# Designing a minibinder against a RiboL-PSP-HEPN domain protein

The target is a RiboL-PSP-HEPN domain-containing protein from Gammaproteobacteria, and the sequence used may cover only one domain.

Target sequence: MKTSVRGGFETITFAYMNIGATHMLELAEYSEEGQLYNVISCIIFSAFTLEAYFNHLGSLRHDDWSKVERKLPKLKKYKKFCDELGITPDFNKRPYKSVVSVFKFRDTMAHGKTSTDEIQMEIEVELGNINHFSVGPTWKDFATLKNAKVALNDIQQVIKELHLAAGLEDNPFSSSGSGLLAVQM

Starting minibinder, 67 residues: DDDDDDDDDKTVVVRFDIKAGEDLAIRVVAAVTTPDDDGDDVEVTLTIDITYNSATGRLDINIDVSR

Predicted structure:
Amino acid sequence: MKTSVRGGFETITFAYMNIGATHMLELAEYSEEGQLYNVISCIIFSAFTLEAYFNHLGSLRHDDWSKVERKLPKLKKYKKFCDELGITPDFNKRPYKSVVSVFKFRDTMAHGKTSTDEIQMEIEVELGNINHFSVGPTWKDFATLKNAKVALNDIQQVIKELHLAAGLEDNPFSSSGSGLLAVQM
Amino acid sequence: DDDDDDDDDKTVVVRFDIKAGEDLAIRVVAAVTTPDDDGDDVEVTLTIDITYNSATGRLDINIDVSR
């Protein structure tokens, strides 16, 4: 007996990146063990969620997106959609500040190099004085539990804003894929 | 028996959505009339199983035809 099978199956990559970011944040909140690395991973997955969503939205809005996206840096993709959709992002304020912050962090990690911080200072050692300073590259200052939580929440808000402005009324994070299967006997 | 339009196609269509982070299990059972090797009509049972395992990301499709 011969049976014809046809199907189309969609995988929503930004949904997987968002699930990954959420899981990393949960691990970071649960335990101090490995917390730094779970924080780093949360922020990186947050940046990947944005990148993948921009490509998702671009493919829905532009027939030639697969050609265009290879030429556009990720922040320019965001600005393009903001222009098309009448959004004026203030990058000095949340949630838009986080778009810049997560992309900067992702680039810092992707292009990271061994760094050396040198100090030479005189301190006044007196009774009751507290002499406090910290060393290290600036990316460690950003890689905190608080900042990871802010970043993930903000990029989710940015995505929901784009989605709604584009006339898409579903929750963009509710689905990770879909399919259509046709079996003809 | 589909003699309303002079043509018939026995196509079973399944459309599904995978909710983020969740498992999916769908079973579709359909009775389908189809000619056997001798050209006689027989009724068979088409069973379509679609499963998604959220722990592995694996989407599996099983199609069974039985009498």

The site centred on the target's terminal stretch from Ser174 to Met185, mostly a strand, with Met1, Val5, Phe9, Tyr16 and Ile19 nearby. The binder's second strand paired with that stretch through backbone hydrogen bonds, and its later strands added mainly hydrophobic side chains.

All structures and effects here were computed, not measured, by comparing predicted interfaces. Each variant was built on the best design so far, called the reference, and every swap refers to the binder.

## The middle of the paired strand and target Phe9

F16W/K19E ranked better than the start and became the reference. Binder Phe16 had lain against target Phe9 and Gly179. Tryptophan kept those contacts and the backbone bond to Gly179, and also reached Ser178, Leu180 and Leu181. Glycine leaves room for a broad ring, so better coverage is a plausible cause, although the swap was not tested alone. Binder residue 19 only grazed the target with either charge.

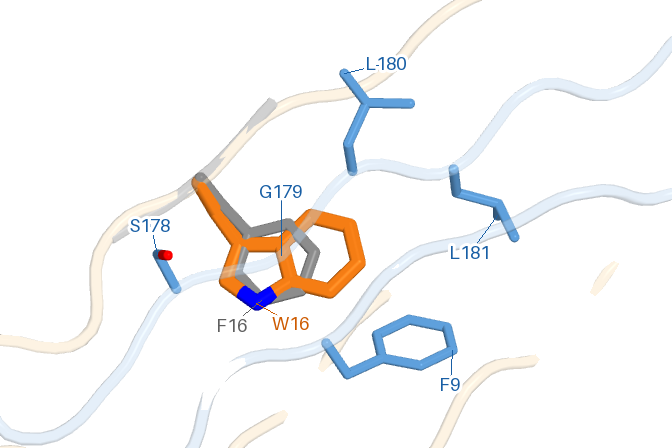
F16W beside target Phe9, Gly179, Leu180 and Leu181, with the old side chain gray, the new one orange and target residues blue. The close-ups each come from a single predicted structure, whose polar contacts are dashed; the text goes by what most predictions agree on, which may be fewer bonds.

With L59Y/I61V, the modelled interface deteriorated sharply, and the pair was dropped. Binder Tyr59 leaned on target Phe9, which leucine had only brushed, while Val61 still touched the same ring. The contacts do not explain the loss, though adding bulk beside a shortened neighbour may have spoiled the fit.

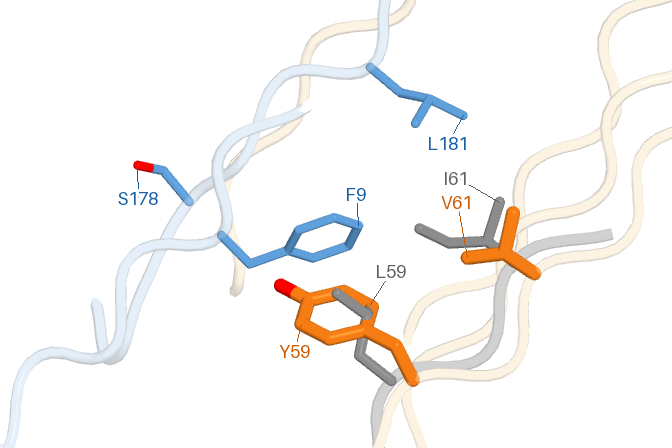
I61V and L59Y near target Phe9, Ser178 and Leu181.

I18Q/E19S ranked about level with the reference and was not kept. Binder Gln18 retained isoleucine's backbone bonds and added hydrogen bonds to target Tyr16 and Ser176, while Ser19 stayed peripheral. Binder Val13 lost its contact with target Leu180. New polar bonds may only repay the cost of shedding water.

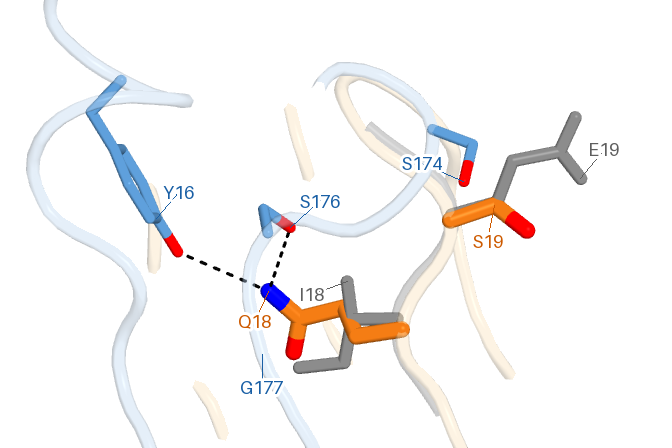
I18Q and E19S with target Tyr16, Ser174, Ser176 and Gly177.

## Along the target's terminal strand

Predicted binding was stronger for D9K/V13I/Y52F, which became the reference. Binder Asp9 had no stable contact by this stage, whereas the long lysine side chain lay along target Gln184 and Met185. Binder Thr11 also gained a hydrogen bond to Gln184. These gains may have outweighed the losses, since Ile13 touched target Leu180 more lightly than valine had, and Phe52 lacked the hydroxyl that had bonded to target Tyr16.

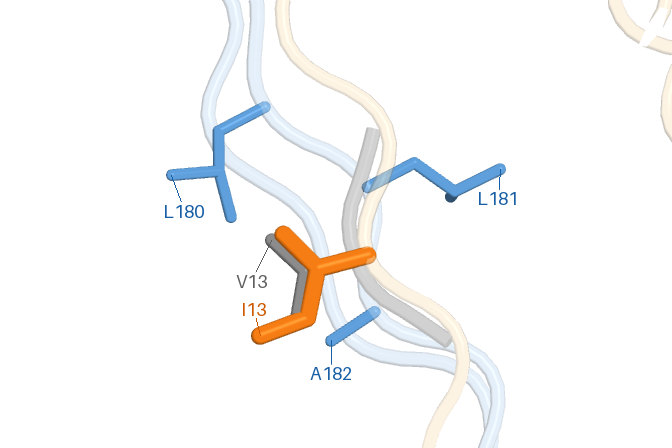
V13I opposite target Leu180, Leu181 and Ala182.

R15M/D17F/V65L was predicted to destabilize the complex greatly and was discarded. Binder residues 15 and 65 kept their respective contacts with target Leu180 and Met185. Phe17 rested against target Ser178 but could not replace aspartate's hydrogen bond to Ser175. Losing that bond is the most visible explanation, though the other swaps may have contributed.

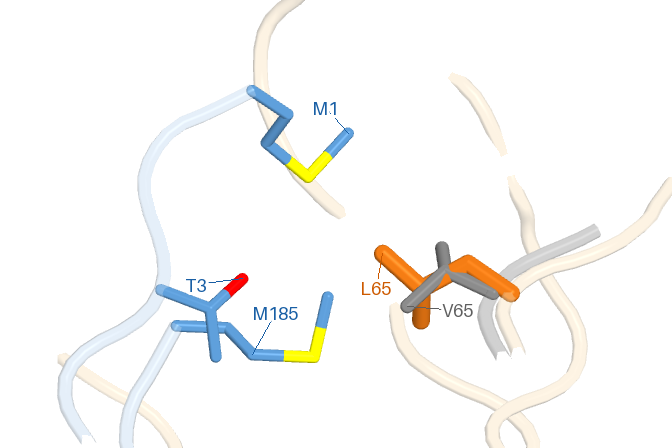
V65L near target Met1, Thr3 and Met185.

T34V/L59Q left the ranking essentially unchanged, so the reference stayed. Replacing threonine's hydroxyl with a methyl let binder residue 34 touch target Met185 as well as Met1. Gln59, like leucine, only skimmed target Phe9. Either both effects were small or they cancelled.

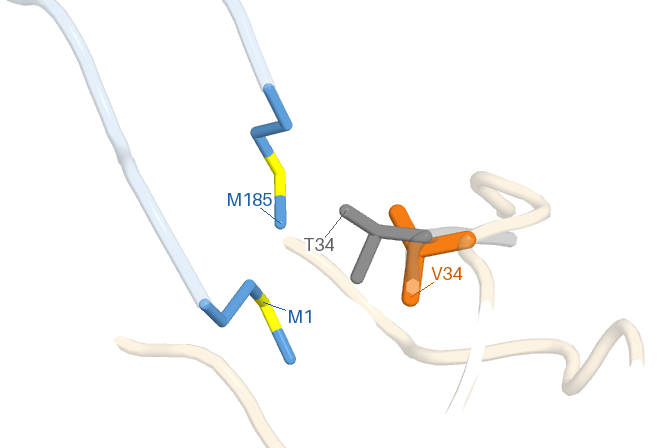
T34V beside target Met1 and Met185.

I13K/D17N ranked worse and was set aside. Binder Lys13 settled against target Ala182, where isoleucine had lightly touched Leu180 through Ala182, and Asn17 preserved the bond to target Ser175. Lysine favours strands less than isoleucine, and a neutral amide often accepts hydrogen bonds more weakly than a carboxylate, so either swap could have been responsible.

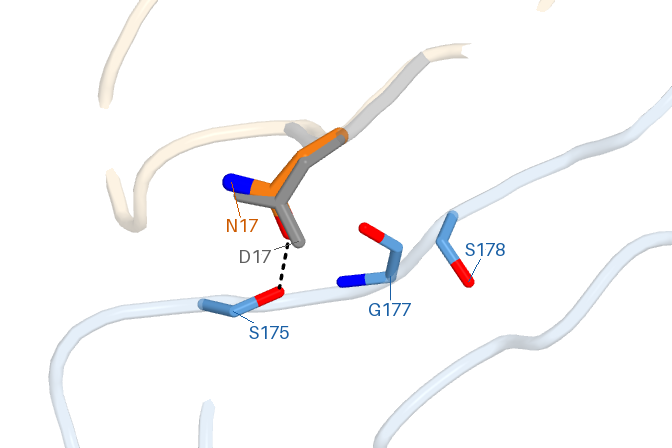
D17N with target Ser175, Gly177 and Ser178.

The modelled interface also deteriorated with T11V/V14L/D17N, which was not kept. Binder Val11 still touched target Gln184 but had no hydroxyl to bond with it. Leu14 kept the backbone pairing with target Leu181, and Asn17 again bonded to Ser175. Sharing D17N with the previous variant made the lost charge a suspect, without isolating it.

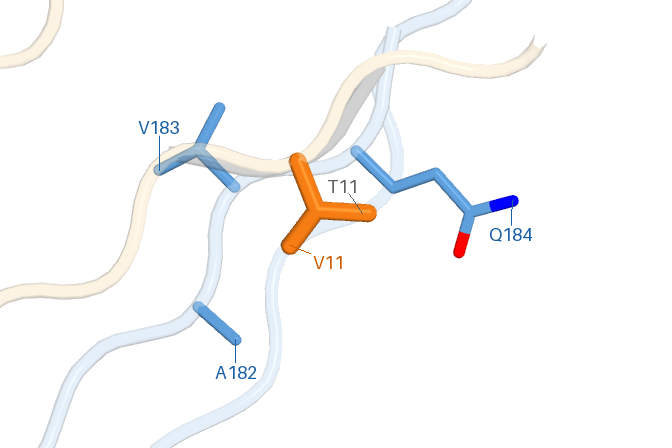
T11V opposite target Ala182, Val183 and Gln184.

R15Y/T34K/V42L/L59F ranked far worse and was dropped. Previously, binder Arg15 had rested on target Leu180 and Thr34 on Met1, while Leu59 grazed Phe9 and Val42 had no lasting contact. The variant could not be placed reliably on the target, so its contacts offered no explanation.

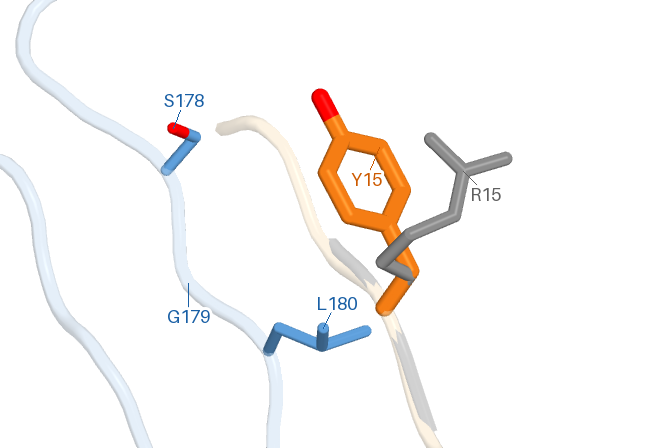
R15Y near target Ser178, Gly179 and Leu180.

## The target's chain ends and the edges of the site

D1F/D8G/T34V/V65I was predicted to stabilize the complex and became the reference. Binder residues 1 and 8 made no stable contact before or after. Val34 again bridged target Met1 and Met185, and Ile65 reached Met1 and Thr3 in addition to the Met185 that valine had touched. Fuller hydrophobic cover where the target's ends meet may explain the gain. T34V had brought no net benefit earlier, which points tentatively to Ile65, although removing two negative charges could also have mattered.

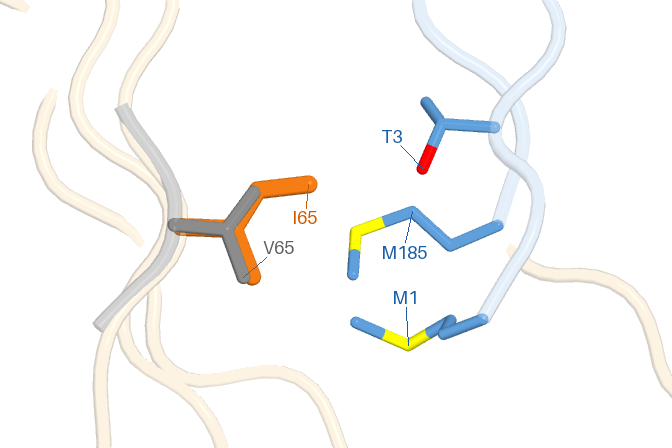
V65I against target Met1, Thr3 and Met185.

Predicted binding was weaker with K10Y/I61F, and the reference stood. Binder residue 10 kept its backbone bond to target Met185, and Phe61 touched Phe9 as isoleucine had. Elsewhere, binder Thr11 lost its bond to target Gln184 and Ile65 lost Met1, suggesting that the rings shifted the fit without adding useful contact.

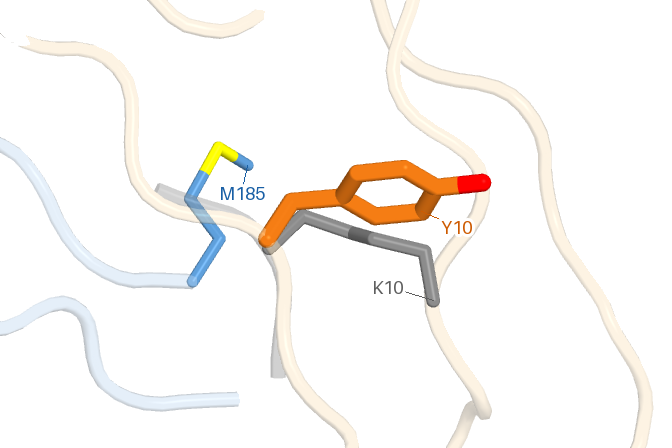
K10Y beside target Met185.

I18L/A20L/I61M ranked far worse and was discarded. In the reference, binder Ile18 and Ala20 had paired with the target backbone at Ser176, Gly177 and Ser174, and Ile61 had met Phe9. No trustworthy arrangement emerged for the variant. Losing two strand-favouring isoleucines or crowding the loop at residue 20 are possible causes only.

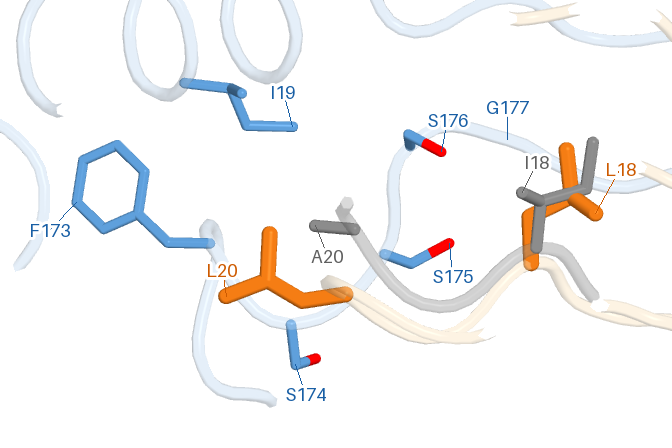
I18L and A20L near target Ile19 and the stretch from Phe173 to Gly177.

The modelled interface improved with D3V/V32L, and both swaps were carried forward. Binder residue 3 remained without a stable contact, and Leu32 touched target Met185 less than valine had. The gains appeared elsewhere: binder Asp37 bonded to the backbone of target Met1, Val44 met Met185, and Thr11 lay closer against Gln184. Binder Lys9 lost Met185 and Ile65 lost Met1. The benefit therefore seemed indirect, perhaps a resettling around the target's ends.

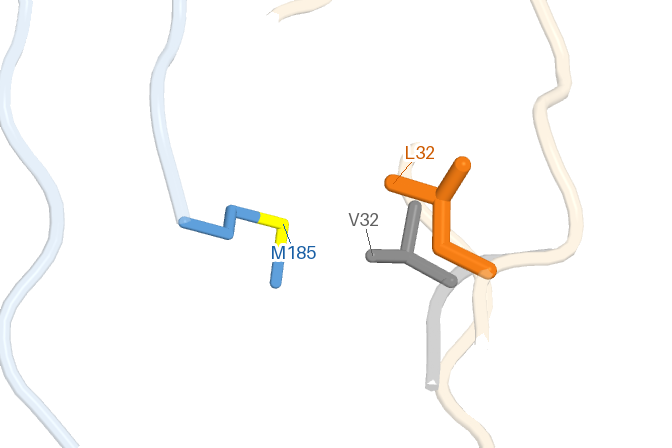
V32L next to target Met185.

## The hydrophobic face and the paired strand

E19I/L46M made no appreciable difference to the ranking and was not adopted. Binder Ile19 remained at the fringe of target Ser174 and Ser176, and Met46 covered Val183 and Met185 as leucine had. Binder Thr11 gained contact with target Ala182 and Ile63 with Val183, while Ile18 lost a hydrogen bond to Ser176.

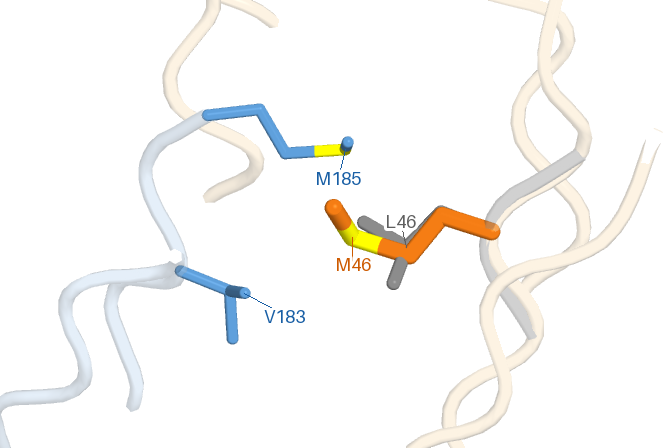
L46M against target Val183 and Met185.

For I13Y/W16M/D37N, predicted binding was much weaker, and the swaps were dropped. Binder Met16 kept target Phe9 and Gly179 but gave up Leu180 and Leu181. Tyr13 touched target Ala182 instead of Leu180, where isoleucine had by now settled, and Asn37 lost aspartate's bond to Met1. The bond from binder Asp17 to target Ser175 also disappeared. The result fitted a need for a broad ring at position 16, though too much changed to be sure.

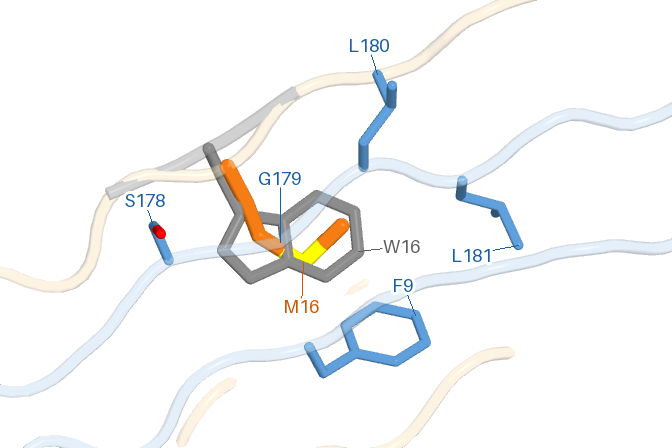
W16M with target Phe9, Gly179, Leu180 and Leu181.

L46F/L59M ranked on a par with the reference, which was retained. Binder Phe46 covered the same target Val183 and Met185, and Met59 drifted clear of Phe9. Small gains and losses nearby seemed to balance. Position 46 thus appeared to accept hydrophobic side chains of varied shape.

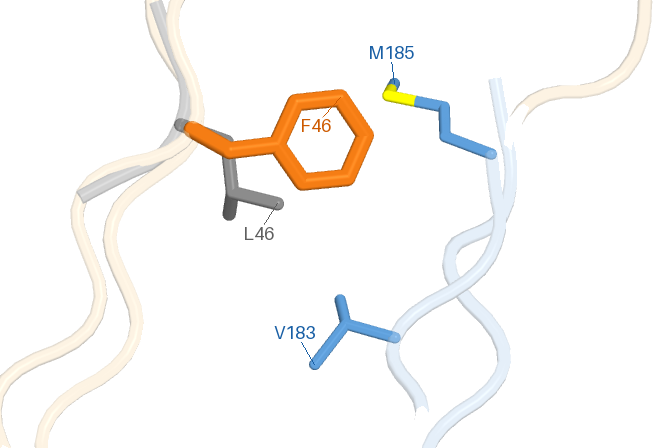
L46F against target Val183 and Met185.

The modelled interface deteriorated greatly with K10R/I18F/V34G, which was discarded. Binder Arg10 and Phe18 kept their backbone pairing, and the ring reached target Ser178, but a further bond from residue 18 to Ser176 was lost. Gly34 gave up target Met185 and scarcely reached Met1, while binder Asp17 lost its bond to Ser175. Glycine removes hydrophobic cover and tends to loosen strands, making it a plausible contributor.

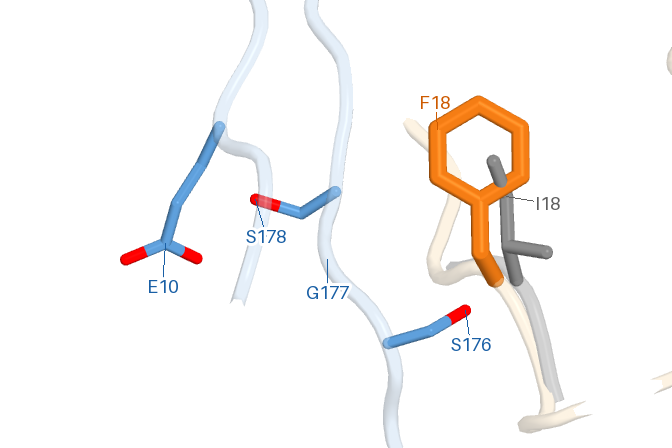
I18F near target Glu10, Ser176, Gly177 and Ser178.

E19R/F52L ranked worse and was not kept. Binder Arg19 was as peripheral as glutamate, and Leu52 lost phenylalanine's light touch on target Tyr16. Binder Ile18 moved a hydrogen bond from target Ser176 to Ser175, and Asp17 lost its own bond to Ser175. Disturbance of this serine-rich edge may account for the decline.

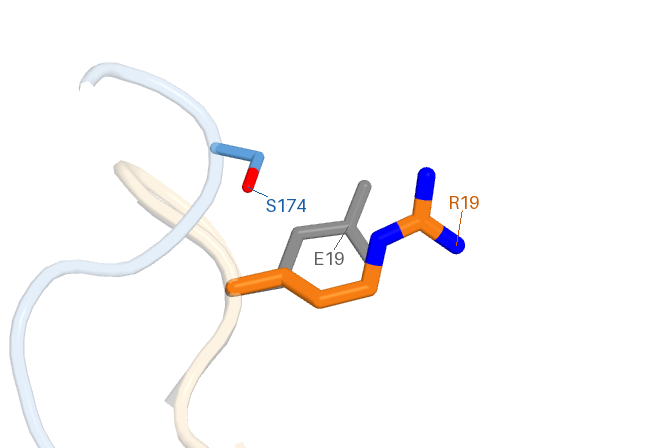
E19R near target Ser174.

## The resulting design and what the site favours

The best design overall was the reference established by D3V/V32L, which also carried F16W/K19E, D9K/V13I/Y52F and D1F/D8G/T34V/V65I. It ranked far better than the start, and its interface was predicted with confidence.

Final sequence: FDVDDDDGKKTVIVRWDIEAGEDLAIRVVAALTVPDDDGDDVEVTLTIDITFNSATGRLDINIDISR

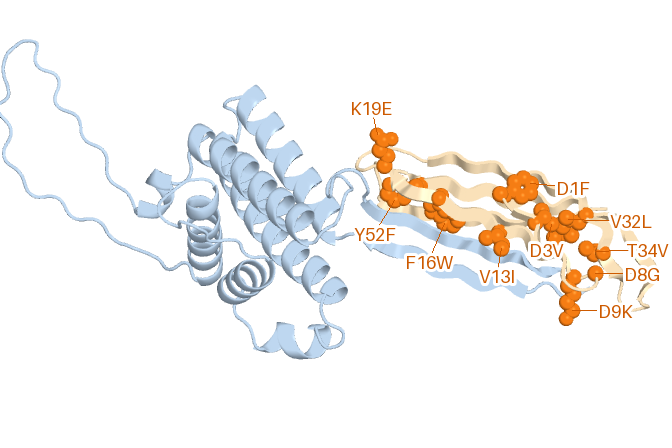
The final complex, with the target pale blue, the binder pale orange and side chains that differ from the start as orange spheres.

The predictions favoured a continuous strand pairing, with binder residues 10, 12, 14, 16, 18 and 20 bonded to the target backbone from Met185 back to Ser174. Along it, they favoured a broad aromatic at 16 over target Phe9 and Gly179 to Leu181, with Ile13 and Arg15 against Leu180. The preferred polar partners were binder Thr11 for target Gln184, Asp17 for Ser175 and Asp37 for the Met1 backbone.

Beside the strand, the models favoured branched hydrophobic side chains: binder Ile61 at target Phe9, Val34 across Met1 and Met185, and Ile65 at Thr3 and Met185. Binder position 46 tolerated leucine, methionine or phenylalanine, and position 19 tolerated serine or isoleucine.

The changes to avoid, according to the predictions, were aromatics at 59, glycine at 34, methionine at 16, and replacement of Ile13, Asp17 or Ile61. Each appeared only in variants that ranked worse, but always alongside other swaps, so these preferences remain inferences.